A lone tryptophan sits among the phenylalanines, arginines and lysines of this site on holo-[acyl-carrier-protein] synthase from Alphaproteobacteria, the target of a 93-residue helical minibinder. Every structure and binding effect here comes from a model that predicts and scores interfaces, not from measurement.

Target sequence: MIIGHGIDLIDIRRVEKTINKFGNRFINRIFTKGEIIRSDNTNKRVESYAKRFAAKEACSKALGTGFRSGVYWKDIEVVNEKSGKPILKLTGGAFKRLEKLIPDNNAYNISLSITDDYPWAQANVIIEVVEK

Starting binder: MSRRQRRREAEIILDLADRFLDIKEEEDEEAEEAEDEDEYDEIQDKAYRRKKAELNKVLPYLSPKTQKKLRKAFEEYGGHFRIFIKMLDIIDQ

Predicted starting complex, target first:
Amino acid sequence: MIIGHGIDLIDIRRVEKTINKFGNRFINRIFTKGEIIRSDNTNKRVESYAKRFAAKEACSKALGTGFRSGVYWKDIEVVNEKSGKPILKLTGGAFKRLEKLIPDNNAYNISLSITDDYPWAQANVIIEVVEK
Amino acid sequence: MSRRQRRREAEIILDLADRFLDIKEEEDEEAEEAEDEDEYDEIQDKAYRRKKAELNKVLPYLSPKTQKKLRKAFEEYGGHFRIFIKMLDIIDQ
């Protein structure tokens, strides 16, 4: 049973301008160390940051809060599996919010899809209750 | 508006953005010690009010047109990192 859905679309060019202007002070407030390492080690650095920005935004919408009610940007981490597949890891306030959405005897699943087609980056997040 | 006035306003807005980043850094430090949702939410609300106070300090030094744009951006995104994108949009107009 789907209990949350979020989507976000962002202009990579505007993200690039912002990163170029504010540098690491901006990046360090939004992204985890793991996300920064991944993004700085790819040929499409700005696209990587923009996609992660969109993924965090989409997840906050799927939780129903945005970045309010104790949900912080770093609580929503994009992690890549060995295959390269991006997934979401929730901690802190984001995880506490997720726990409130899930019935006590149920499991959950979070599905993430990310794409880019310059200048656009887009992310889609689905949160679902899984029985057993 | 003259080139000199545009440059002056850009500097004011960039200083405000630096103050917003200072507030966010302090917010993150406070959030490390929070234990429940109510504490996280209070910390977020405090940071929002601090940002609004910093905005109100700089508004009198900006043209009425820039004031209007910056207030609107803050109402929509003051608690969100898109505010930095919007501030640069305003500077580049």

What does histidine in place of Asp41, in the binder's helix 2, do?

Predicted binding is essentially unchanged, so the start remains the running best. The aspartate hydrogen-bonds to the backbone of target Ser69, whereas histidine simply rests against that residue, which suggests that the bond is dispensable.

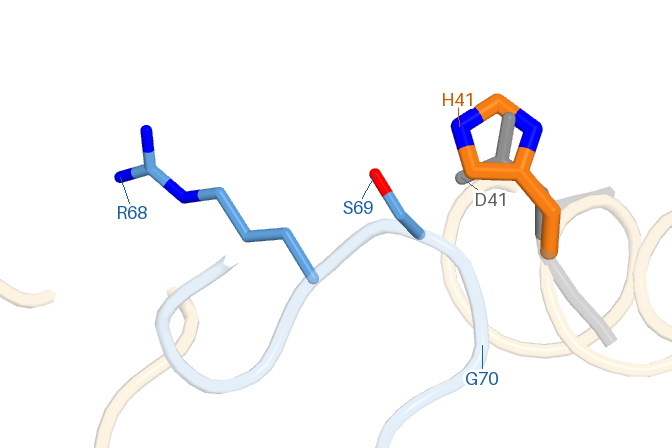
Histidine (orange) in place of Asp41 (gray), with target Arg68, Ser69 and Gly70 in blue. Each close-up shows one of several predicted models, with close polar atoms joined by dashes; the description keeps to bonds found in a majority of the models.

How does a mutant fare with valine in place of Leu21 in helix 1 and tyrosine in place of Ile43 in helix 2?

It ranks far lower and cannot be placed reliably on the target. Leu21 lies against target Phe22 and Arg25, while Ile43 only grazes target Tyr72. Valine may be too short or tyrosine too bulky, but their effects cannot be separated.

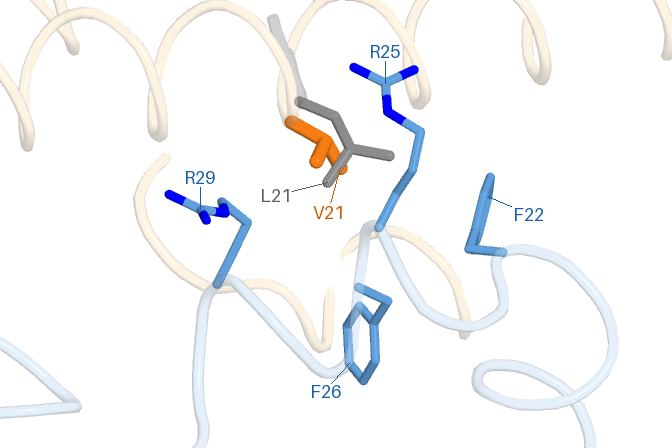
Valine in place of Leu21, overlaid on the earlier design's pose, with target Phe22, Arg25, Phe26 and Arg29.

What about glutamate in place of Asp45 in helix 2, with tryptophan in place of Leu88 in helix 4?

The modelled interface improves, and both changes enter the running best. Position 45 gives up its salt bridge to target Arg68 and finds no lasting partner. Tryptophan keeps leucine's contacts with target Lys17, Thr18 and Lys21, trades Phe22 for Arg14, and hydrogen-bonds to Thr18. Its broad ring plausibly suits those long basic side chains, though neither change can be credited alone.

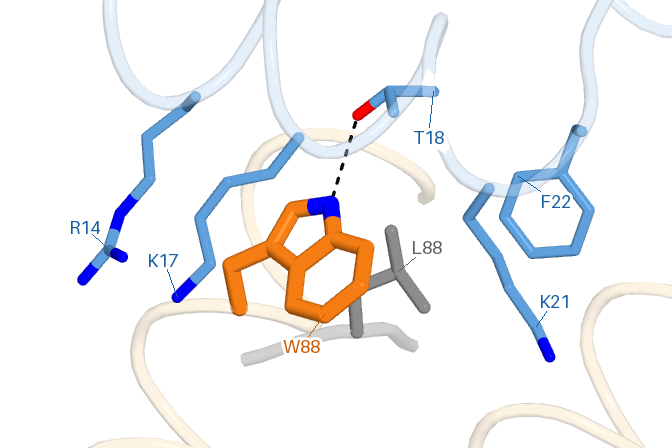
Tryptophan in place of Leu88, with target Arg14, Lys17, Thr18, Lys21 and Phe22.

What follows from methionine in place of Phe81, in helix 4?

The predicted effect is positive, and this mutant becomes the running best. Both side chains touch target Arg29, Ile30 and Trp73, but methionine meets Phe26 where phenylalanine meets Phe53. A flexible, unbranched chain may fit this largely hydrophobic hollow more comfortably than a rigid ring.

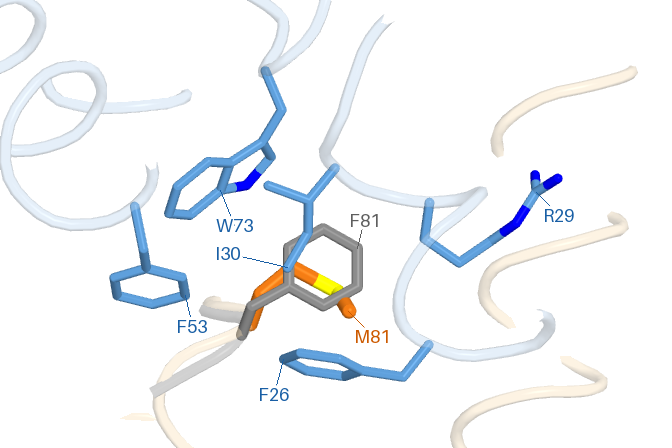
Methionine in place of Phe81, with target Phe26, Arg29, Ile30, Phe53 and Trp73.

How does asparagine in place of His80, in the loop before helix 4, compare?

It ranks about level and is not kept. Asparagine preserves the hydrogen bond to target Glu57 but loses histidine's contact with Trp73, so a small hydrogen-bond donor appears sufficient.

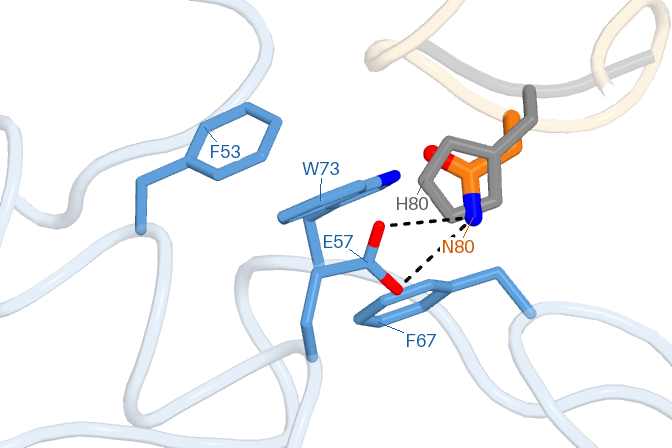
Asparagine in place of His80, with target Phe53, Glu57, Phe67 and Trp73.

What happens with alanine in place of Asp41 and leucine in place of Trp88?

Predicted binding is much the same, and the running best stands. Alanine settles against target Ser69, which the aspartate now only brushes. Leucine recovers target Phe22 while losing Arg14 and the hydrogen bond to Thr18. Unless alanine masks a loss, tryptophan has little advantage over leucine in this background.

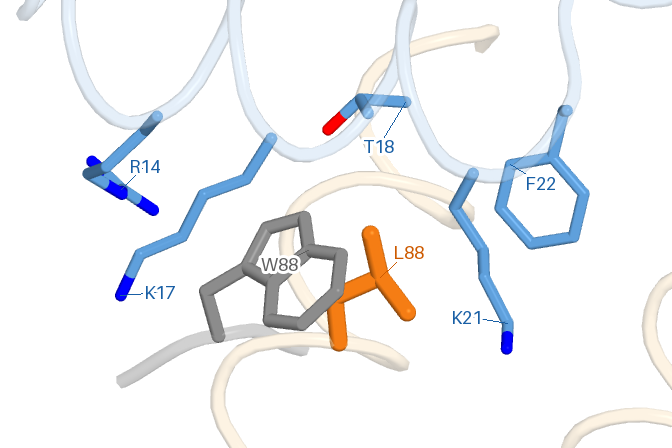
Leucine in place of Trp88, with target Arg14, Lys17, Thr18, Lys21 and Phe22.

And glutamine in place of Leu21, with tryptophan in place of Tyr40 in helix 2?

This mutant is far inferior by the score, with no dependable binding geometry. In the running best, Leu21 covers target Phe22 and Arg25, and Tyr40 lies on target Gly70 and Tyr72. A polar amide may suit the Phe22 ring poorly, or tryptophan may crowd the target loop.

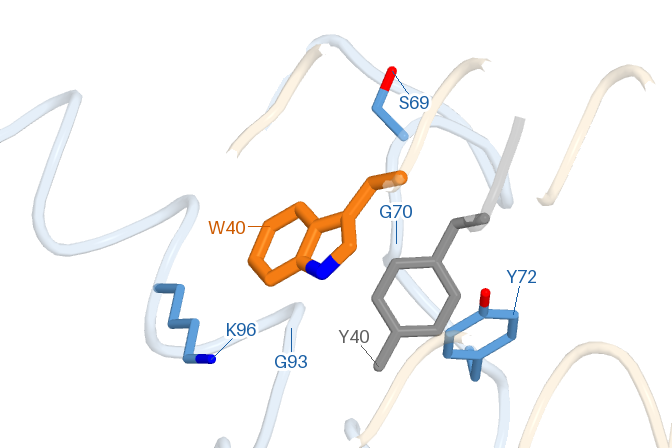
Tryptophan in place of Tyr40, with target Ser69, Gly70, Tyr72, Gly93 and Lys96.

What is the effect of valine in place of Asp28 in helix 1, together with leucine in place of Met81?

The modelled interface deteriorates sharply. Valine touches target Tyr72 but cannot replace the aspartate's salt bridge to Arg29. Leucine keeps target Ile30 and Trp73, exchanging Phe26 and Arg29 for Phe53 and Glu57. Binder Lys24 also leaves target Arg29, so a looser hold on that arginine is a plausible cause.

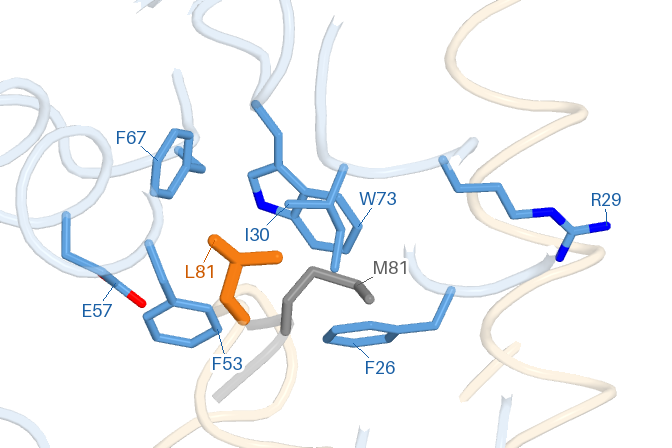
Leucine in place of Met81, with target Phe26, Arg29, Ile30, Phe53, Glu57 and Trp73.

Where does tryptophan in place of Ala17, in helix 1, rank?

It ranks lower than the running best. Like alanine, it contacts only target Phe22, so the extra bulk brings no new partner. The contacts do not explain the decline, though the space may be too tight for a large ring.

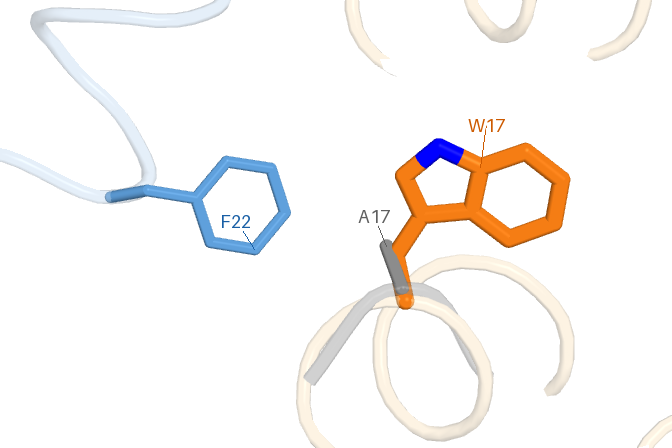
Tryptophan in place of Ala17, with target Phe22.

What comes of tryptophan in place of Met81 and leucine in place of Ile85, both in helix 4?

Predicted binding is reduced. Tryptophan adds target Phe53 to methionine's partners, and leucine trades target Val15 for Ile10 and Phe26. Meanwhile binder Lys24 and Asp28 lose target Arg29, although binder Glu29 forms a new salt bridge to it. Added bulk may displace helix 1, offsetting the wider local packing.

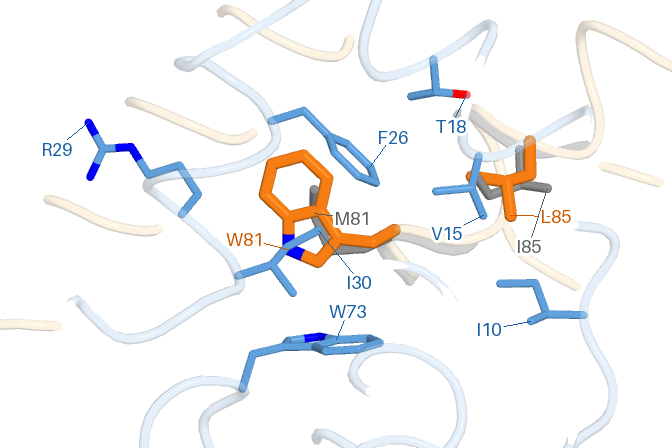
Tryptophan in place of Met81 and leucine in place of Ile85, with target Ile10, Val15, Thr18, Phe26, Arg29, Ile30 and Trp73.

How about lysine in place of Tyr40, with tyrosine in place of Phe84 in helix 4?

The predicted effect is neutral, and neither change is retained. Lysine leaves target Gly70 but still lies along Tyr72, adding a backbone hydrogen bond. The new tyrosine stays on target Phe26 without the backbone bond to Thr18. Each keeps its aromatic partner, which may explain the tolerance.

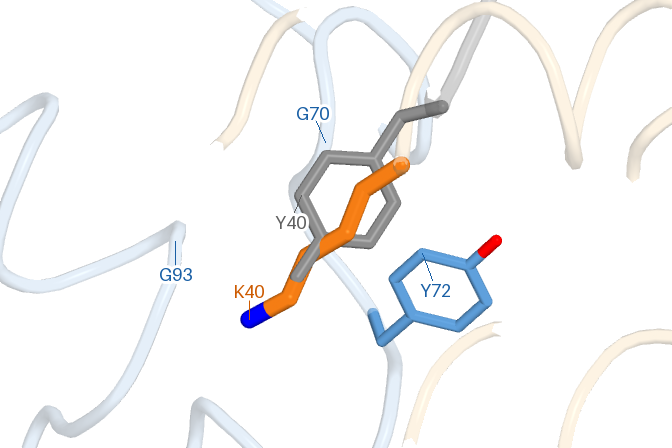
Lysine in place of Tyr40, with target Gly70, Tyr72 and Gly93.

What do proline in place of Leu14 in helix 1 and methionine in place of Arg82 in helix 4 do?

Their predicted effect is negative. Proline scarcely reaches target Lys21 and Phe22, both covered by leucine, and tends to disrupt helices. Methionine retains target Phe53 but forfeits the arginine's salt bridge to Asp8. Either loss could be responsible.

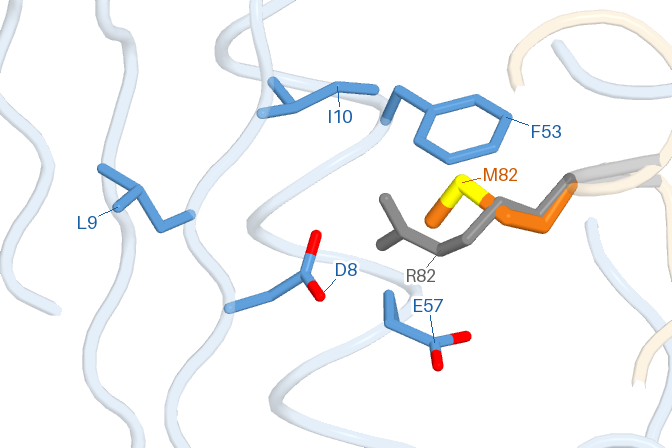
Methionine in place of Arg82, with target Asp8, Leu9, Ile10, Phe53 and Glu57.

How does arginine in place of His80 fare?

The ranking hardly moves, leaving the running best as it is. The hydrogen bond to target Glu57 becomes a salt bridge, and the contact with Trp73 goes. Histidine, asparagine and arginine all engage that glutamate, so donating a hydrogen bond seems enough, with or without a charge.

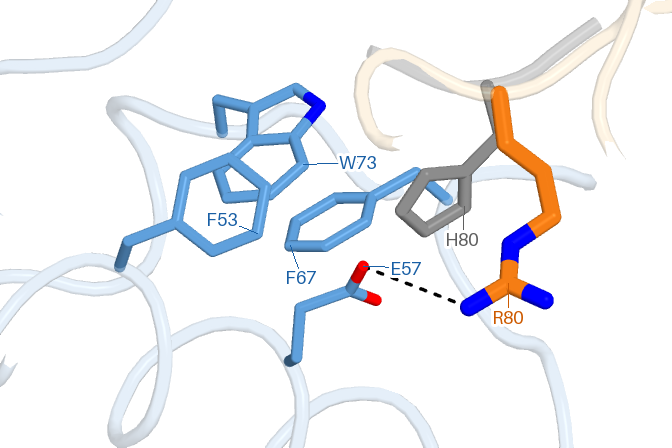
Arginine in place of His80, with target Phe53, Glu57, Phe67 and Trp73.

What happens with phenylalanine in place of Leu21?

Predicted binding is about unchanged, and leucine stays. The ring keeps target Phe22 and Arg25 and also reaches Phe26, while binder Ile85 shifts from target Val15 and Thr18 to Phe26 and Phe53. The patch apparently accommodates a larger hydrophobic residue without rewarding it.

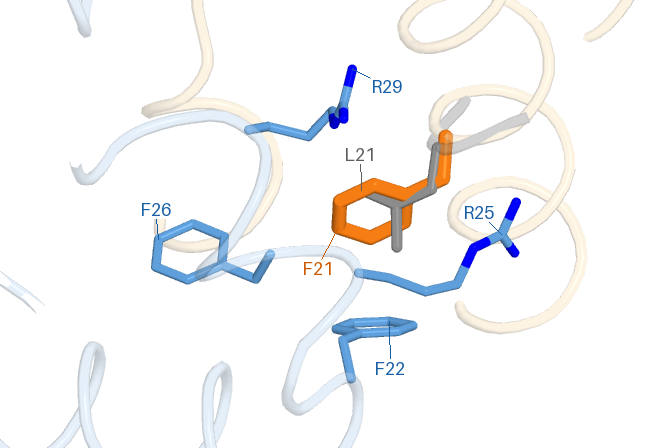
Phenylalanine in place of Leu21, with target Phe22, Arg25, Phe26 and Arg29.

And arginine in place of Lys24 in helix 1, with isoleucine in place of Asp89 in helix 4?

The pair is comparable by the score and is not carried forward. Arginine still lies against target Arg29 and adds a hydrogen bond to its backbone. Isoleucine turns a salt bridge with target Arg14 into simple packing, perhaps affordable because binder Asp92 also pairs with that arginine.

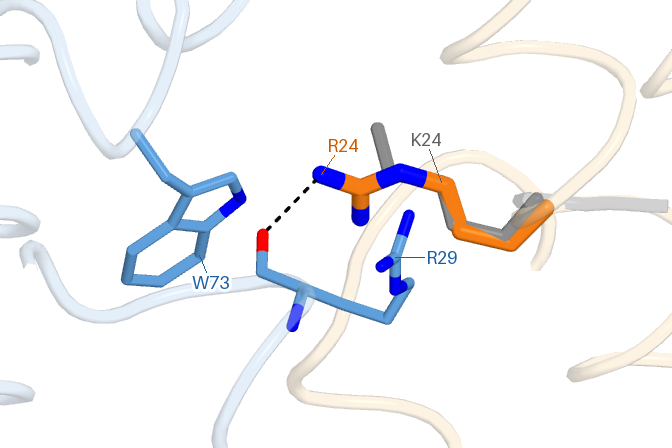
Arginine in place of Lys24, with target Arg29 and Trp73.

What does isoleucine in place of Phe84 do?

The modelled interface holds steady, so the running best remains. Isoleucine keeps target Phe26, adds Phe22 and loses the backbone hydrogen bond to Thr18. An aromatic ring seems unnecessary when another sizeable nonpolar group takes its place.

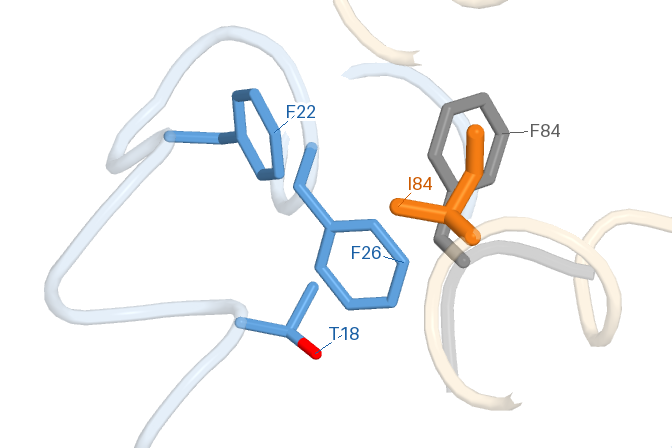
Isoleucine in place of Phe84, with target Thr18, Phe22 and Phe26.

How does a mutant with tryptophan in place of Leu14 and serine in place of Phe84 compare?

It ranks much lower. Tryptophan keeps target Lys21 but loses Phe22, and serine still touches target Phe26 but lacks the backbone bond to Thr18. Small, polar serine probably covers that ring less well than phenylalanine, tyrosine or isoleucine, though the change at position 14 may also contribute.

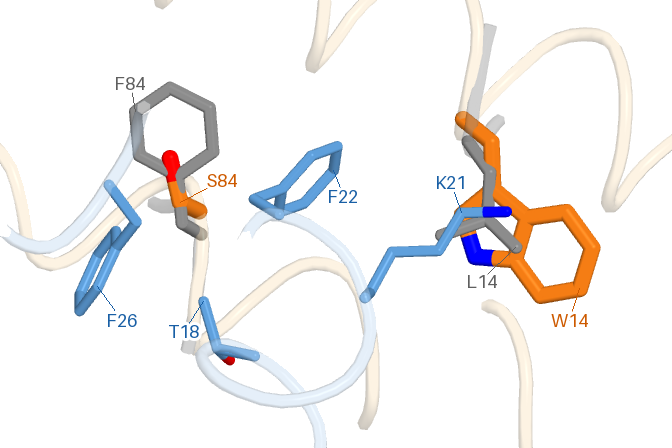
Serine in place of Phe84 and tryptophan in place of Leu14, with target Thr18, Lys21, Phe22 and Phe26.

What results from glutamate in place of both Lys24 and Trp88?

Predicted binding is greatly reduced. Both glutamates form salt bridges, Glu24 with target Arg29 and Glu88 with target Lys17, yet position 88 loses target Arg14, Thr18 and Lys21. Since leucine is tolerated there, lost nonpolar coverage may outweigh the new charge pairs. Glu24 could also repel the binder's nearby acidic residues.

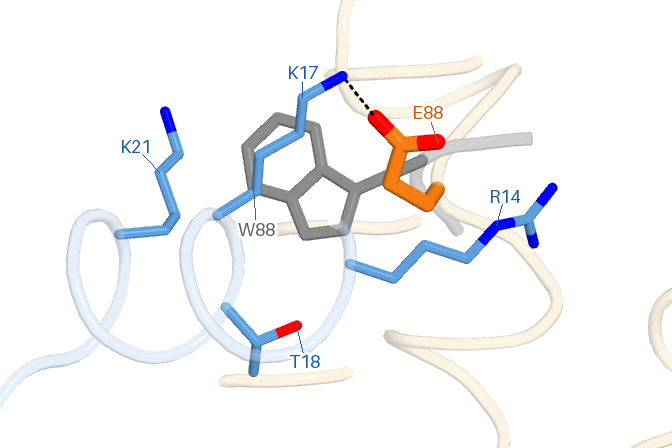
Glutamate in place of Trp88, with target Arg14, Lys17, Thr18 and Lys21.

The best design overall has glutamate in place of Asp45, methionine in place of Phe81 and tryptophan in place of Leu88. It ranks far higher than the start, and its interface is predicted with confidence.

Its sequence: MSRRQRRREAEIILDLADRFLDIKEEEDEEAEEAEDEDEYDEIQEKAYRRKKAELNKVLPYLSPKTQKKLRKAFEEYGGHMRIFIKMWDIIDQ

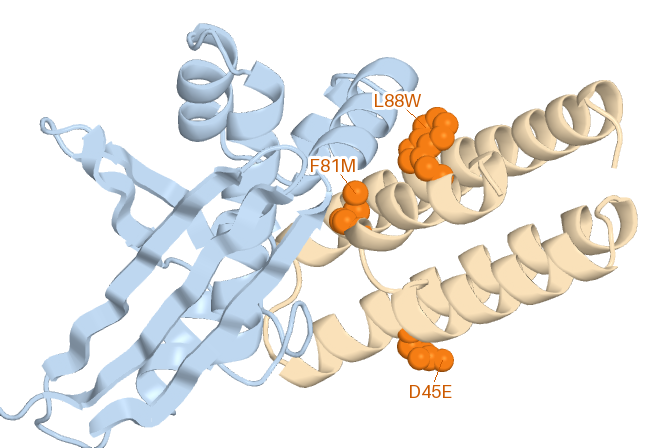
The whole final complex, with the target pale blue, the binder pale orange and side chains that differ from the start as orange spheres.

What, then, does this target want from a binder?

The predictions favor a well-fitted hydrophobic centre. Methionine at binder position 81, against target Phe26, Arg29, Ile30 and Trp73, has the clearest support, being the only change that ranks higher on its own. Target Phe22 and Phe26 are served by leucine or phenylalanine at binder position 21 and phenylalanine or isoleucine at 84, alongside leucine at 14 and a small alanine at 17. Binder Ile85 and tryptophan or leucine at 88 cover the target helix around Thr18.

Around that centre, the favored designs match the target's charges. Binder Asp18, Asp22 and Glu25 meet target Arg25, binder Asp28 meets Arg29, and binder Asp92 meets Arg14 and Lys17. Binder Arg82 pairs with target Asp8, and a hydrogen-bond donor at 80 serves target Glu57. Binder positions 40, 41 and 89 tolerate some variation.

The predictions disfavor tryptophan at binder position 17. Less certainly, because the changes come in pairs, they argue against short or polar residues at 21, serine at 84, glutamate at 88, leucine or tryptophan at 81, proline or tryptophan at 14, and removing the charge at 28 or 82. Extra contacts or salt bridges do not by themselves raise predicted binding, so the safer course is to preserve the hydrophobic fit.